# Nanobody variants against a Paenibacillus AsnC/Lrp protein

The target is a transcription regulator AsnC/Lrp ligand binding domain-containing protein from Paenibacillus.

Target sequence: MDHTFLIVKVAEQEQLHTVIRTLKQHMLAPLVAWKTPGKRHRSHLILRGDLARLTEAKLLLGGLMSAQSIEMDFQVLMLAS

Starting nanobody, numbered sequentially along its chain: DVQLVESGGGLVQAGGSLRLSCAASGFTSNSPLMYWGRQAPGKGREWVSGIDSGSGITAYASSVKGRFTISRDNAKNTLYLQMNNLKPEDTALYYCAKEEEIILGPNSWRASFYWGQGTQVTVSS

All structures and all effects of sequence changes described here are computed predictions, not measurements.

## CDR3 at the target strand

Binder R110, in CDR3, lies against target D73 and forms a salt bridge with it. What does R110Y do to the starting design?

Result: The change is predicted to weaken binding greatly, so the starting design remains the parent, the design each new mutant is made from and compared with. No reliable bound arrangement emerges. A likely cause is that neutral tyrosine cannot replace arginine's charge pairing with D73.

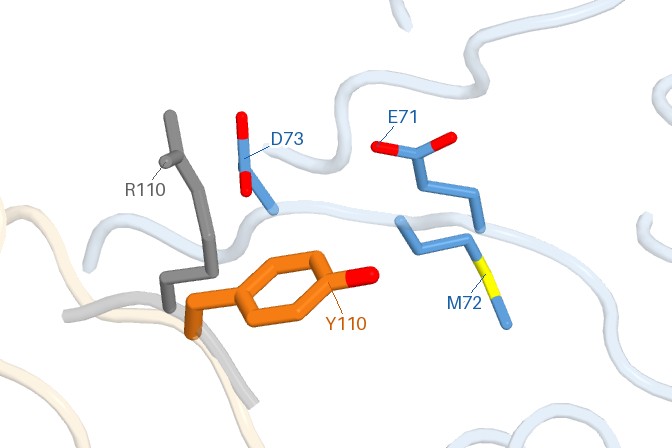
R110Y is shown near target E71, M72 and D73, with the old side chain gray, the new one orange and target residues blue. Here and below, any dashes link polar atoms that lie close in one sampled model; some don't hold up in repeat predictions, and the text doesn't count them.

Next door, binder W109 touches target K58, F74 and V76, and its backbone hydrogen-bonds to that of F74. How does W109N fare?

Result: It comes out far behind in the prediction and cannot be placed on the target with confidence. Asparagine could in principle make the same backbone bond, which suggests that the broad, largely nonpolar indole ring is what matters.

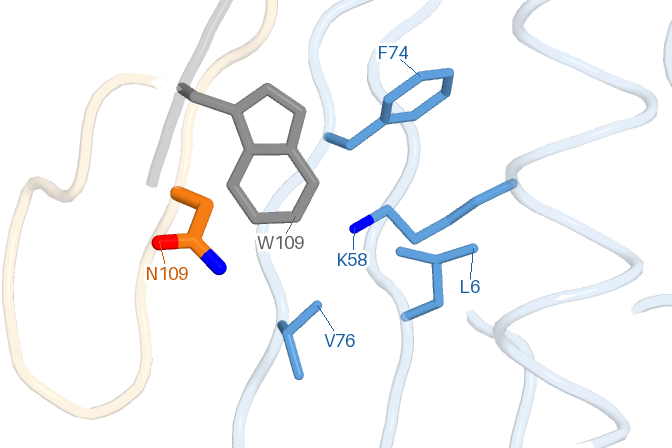
W109N is shown with target L6, K58, F74 and V76.

## The target helix and its surroundings

At the base of CDR3, binder A97 only grazes S66 in the target helix. What is the effect of A97T?

Result: The change is predicted to be advantageous, and this mutant becomes the parent. T97 rests against S66, as does the binder's framework residue W115. The fuller packing probably outweighs two losses: the contact of binder D52 with target L59, and the backbone hydrogen bond between binder A111 and target M72.

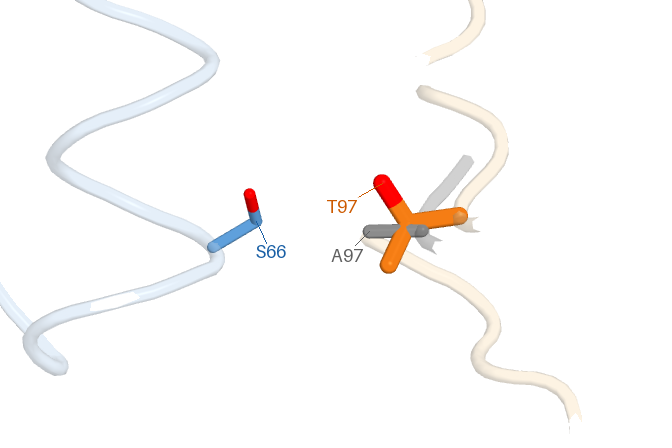
A97T is shown beside target S66.

Binder Y35, in CDR1, covers target L59, G62 and G63 on the same helix. How does Y35T compare with the parent?

Result: This mutant is expected to be a much weaker binder, and its position on the target is uncertain. Glycines leave a shallow patch on a helix that a flat ring can cover, and threonine is probably too short to reach it.

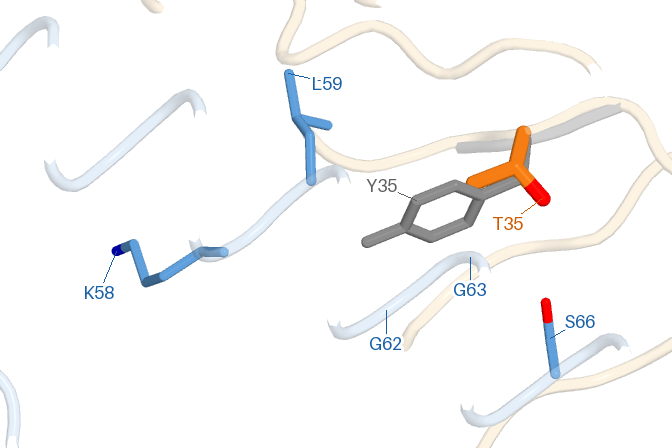
Y35T is laid onto the parent's pose, with target K58, L59, G62, G63 and S66.

In the current parent, binder W109 contacts target K58 in the helix and F74, Q75 and V76 in the strand, with its backbone bond to F74 in place. What follows from W109L?

Result: A large drop in affinity is predicted, with no dependable model of the complex. Since nonpolar leucine and polar asparagine both do poorly, hydrophobicity alone seems insufficient. The site appears to need tryptophan's size and flat shape.

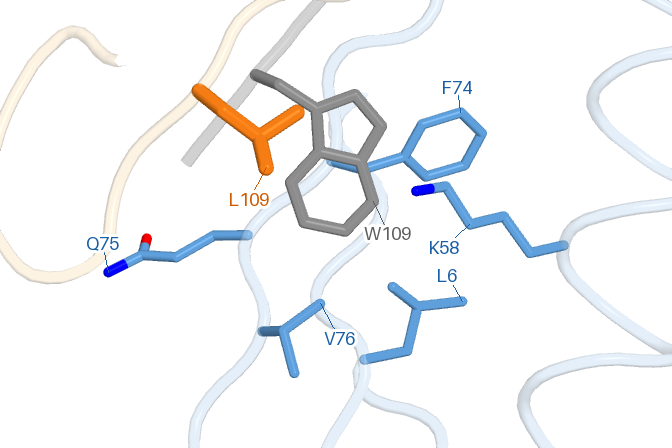
W109L is shown with target L6, K58, F74, Q75 and V76.

Binder S53, in CDR2, makes no consistent contact with the target. What happens when S53T adds a methyl group?

Result: The mutant comes out ahead in the prediction, and S53T is carried forward with A97T. T53 has no lasting target contact either, while binder W109 exchanges its contact with target K58 for one with L6. The contacts do not clearly explain the gain.

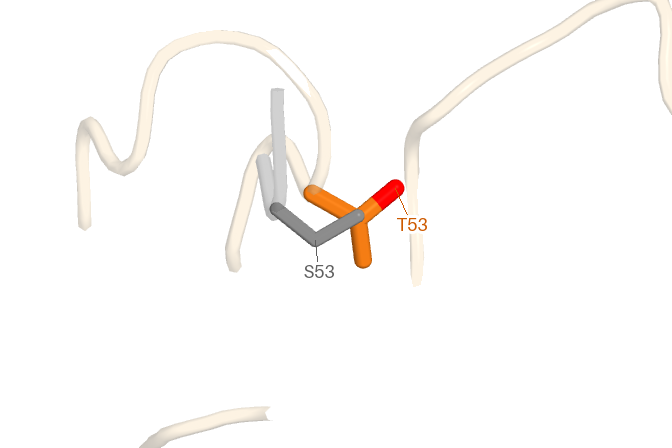
S53T is shown with no target residue close enough to be drawn.

The ring of binder Y35 still lies over target L59, G62 and G63. What does Y35L do?

Result: It is predicted to be severely damaging. L35 reaches only G62, and binder W109 regains target K58 while losing L6 and Q75. Taken with Y35T, this suggests that smaller, nonaromatic side chains cannot span this face of the helix.

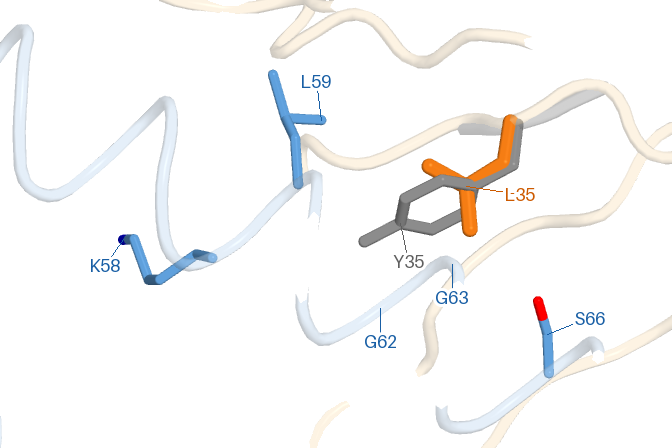
Y35L is shown with target K58, L59, G62, G63 and S66.

Also in CDR1, binder L33 touches target K58 and L59. How does L33V perform?

Result: The change is expected to reduce affinity and is not kept. V33 holds on to L59 but loses K58, while binder Y35 gains a hydrogen bond to the L59 backbone. Valine is shorter than leucine and branches closer to the backbone, and either feature could spoil the fit.

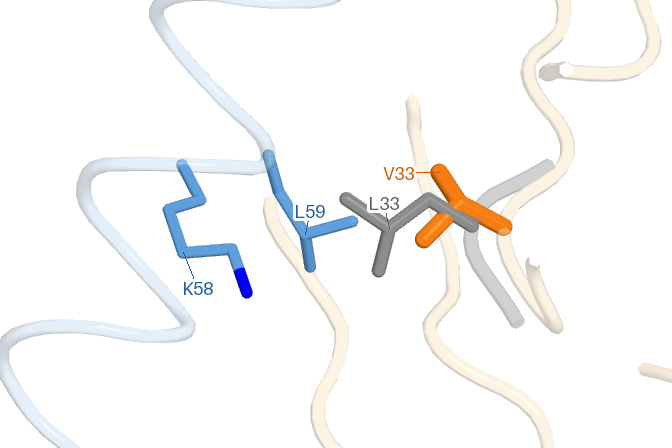
L33V is shown beside target K58 and L59.

Isoleucine has the same atoms as leucine in a different arrangement. With binder L33 against target K58 and L59, what is the effect of L33I?

Result: This mutant also falls behind the parent in the prediction. I33 touches only L59, binder Y35 again bonds to the L59 backbone, and binder W109 picks up K58. Because size is unchanged, the early branching shared by valine and isoleucine is the likelier problem.

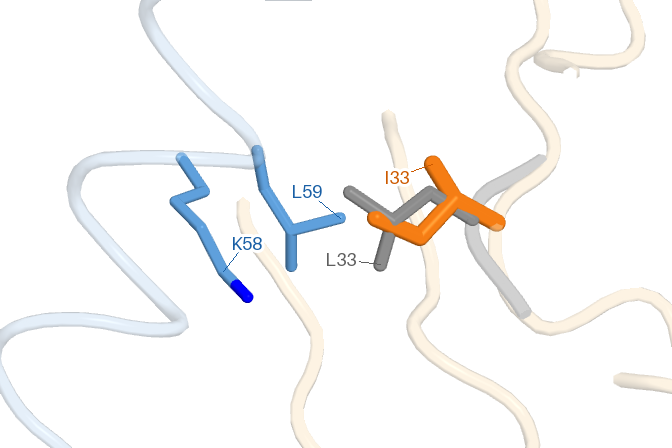
L33I is shown beside target K58 and L59.

## CDR3 between strand and helix

Binder S108 hydrogen-bonds to the backbone of target F74 and sits against Q75. What does S108D do?

Result: Binding is predicted to weaken sharply, and no trustworthy bound structure is obtained. Aspartate is larger than serine, and its charged side chain cannot donate a hydrogen bond. Pressing that negative charge against the target strand is probably costly.

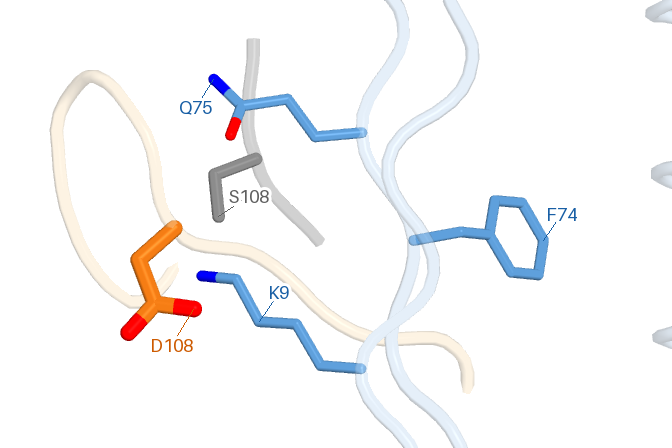
S108D is shown with target K9, F74 and Q75.

The methyl group of binder A111 touches target M65. How does A111W compare?

Result: The mutant is expected to be a weaker binder, so the parent stands. W111 reaches target K58, G62 and F74 as well as M65, but touching more residues need not mean fitting better. The bulky ring may crowd the space between helix and strand.

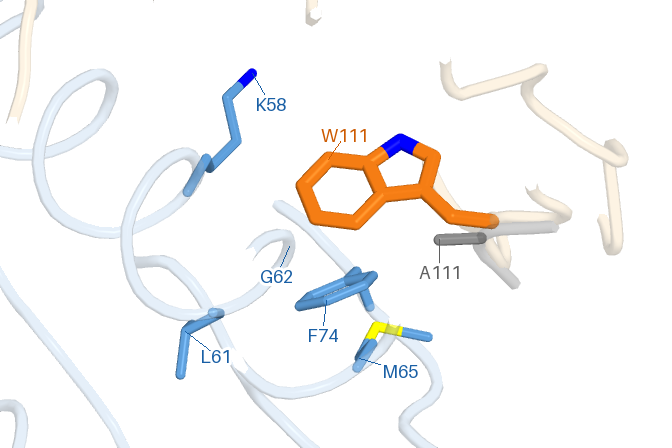
A111W is shown with target K58, L61, G62, M65 and F74.

In the parent carrying S53T+A97T, binder R110 rests on target D73, forms salt bridges with E71 and D73, and lies near the like-charged target R42. What does R110Y do in this setting?

Result: Once more it comes out far behind in the prediction, without a convincing placement on the target. Any relief of repulsion from R42 seems small beside the cost of giving up the acidic partners.

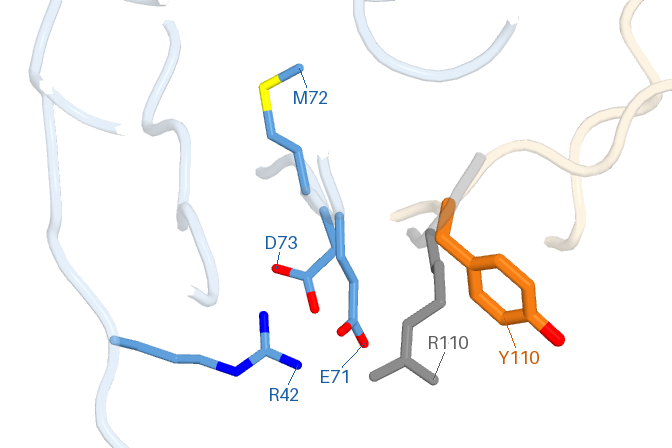
R110Y is shown with target R42, E71, M72 and D73.

Binder N107 pairs with target V76 through a hydrogen bond between their backbones. What happens with N107G?

Result: The change is predicted to be tolerated, with no clear advantage, and the parent keeps N107. G107 preserves the bond to V76, which needs no side chain. Binder S108 loses its bond to target F74 at no evident cost, suggesting that the trouble with S108D goes beyond a missing hydrogen bond.

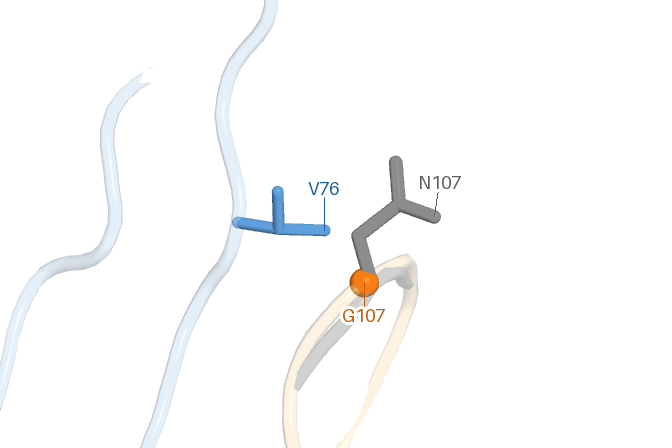
N107G is shown beside target V76.

Binder A111 still lies against target M65. How does A111P fare?

Result: The change is expected to enhance affinity and joins S53T+A97T in the parent. P111 touches both M65 and F74, and binder W109 shifts from target L6 back to K58. Proline's compact ring plausibly fills a space too tight for tryptophan, and it may also stiffen the loop in a suitable shape.

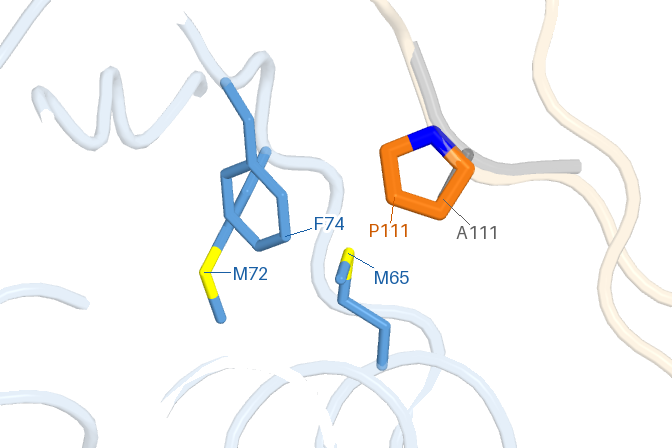
A111P is shown with target M65, M72 and F74.

Further along CDR3, binder F113 presses against target G62, M65 and S66. What is the effect of F113V?

Result: It is predicted to weaken binding, and F113 stays. V113 retains only the contact with S66, probably because it lacks the reach of the aromatic ring along the helix.

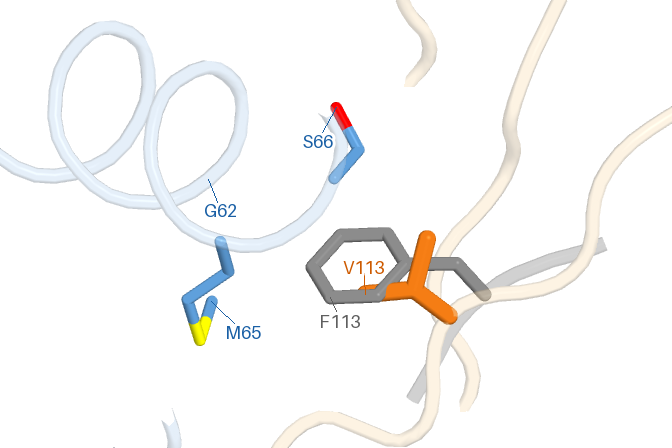
F113V is shown with target G62, M65 and S66.

Binder N107 now leans on target V76 in addition to bonding with its backbone. What does N107R do?

Result: The mutant comes out about level with the parent in the prediction and is not adopted. R107 keeps the backbone bond but loses the packing. With glycine and arginine both tolerated, this position seems to act mainly through its backbone.

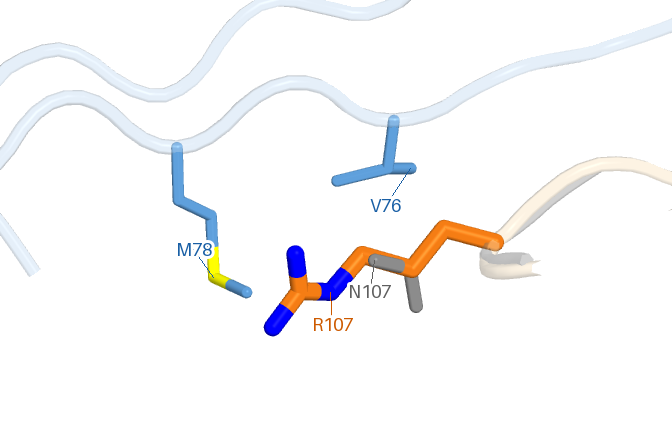
N107R is shown with target V76 and M78.

## The whole interface

The best design overall carries S53T+A97T+A111P. It comes out far ahead of the start in the prediction, although confidence in its modelled interface is only moderate.

Final sequence: DVQLVESGGGLVQAGGSLRLSCAASGFTSNSPLMYWGRQAPGKGREWVSGIDTGSGITAYASSVKGRFTISRDNAKNTLYLQMNNLKPEDTALYYCTKEEEIILGPNSWRPSFYWGQGTQVTVSS

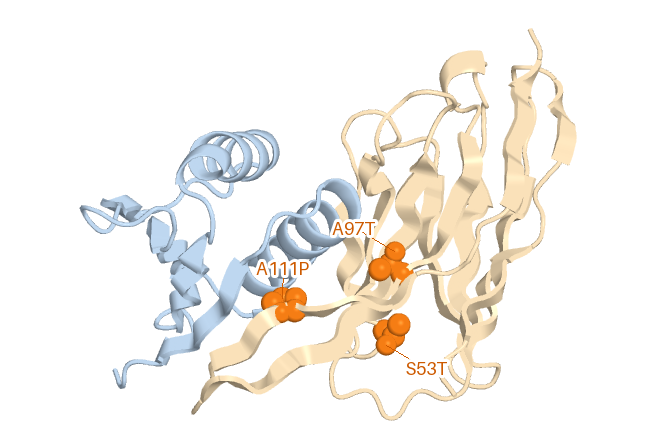
The final complex is shown with the target pale blue, the binder pale orange and the side chains that differ from the start as orange spheres.

Along the target strand, the predictions favor a CDR3 that pairs backbone to backbone with F74 and V76. The binder does best with a small serine at 108, tryptophan at 109 to span strand and helix, and arginine at 110 to meet target E71 and D73. Binder position 107 accepts very different side chains, while 111 prefers a compact proline against target M65 and F74.

On the target helix, the predictions favor aromatic rings at binder positions 35 and 113 over the surface around G62, leucine at 33 beside target L59, and threonine at 97 against target S66. Threonine is also preferred at binder position 53, for reasons that remain unclear.

The binder changes they disfavor are smaller, nonaromatic side chains at 35, 109 and 113, early branching at 33, aspartate at 108, a neutral ring in place of the charge at 110, and tryptophan's bulk at 111.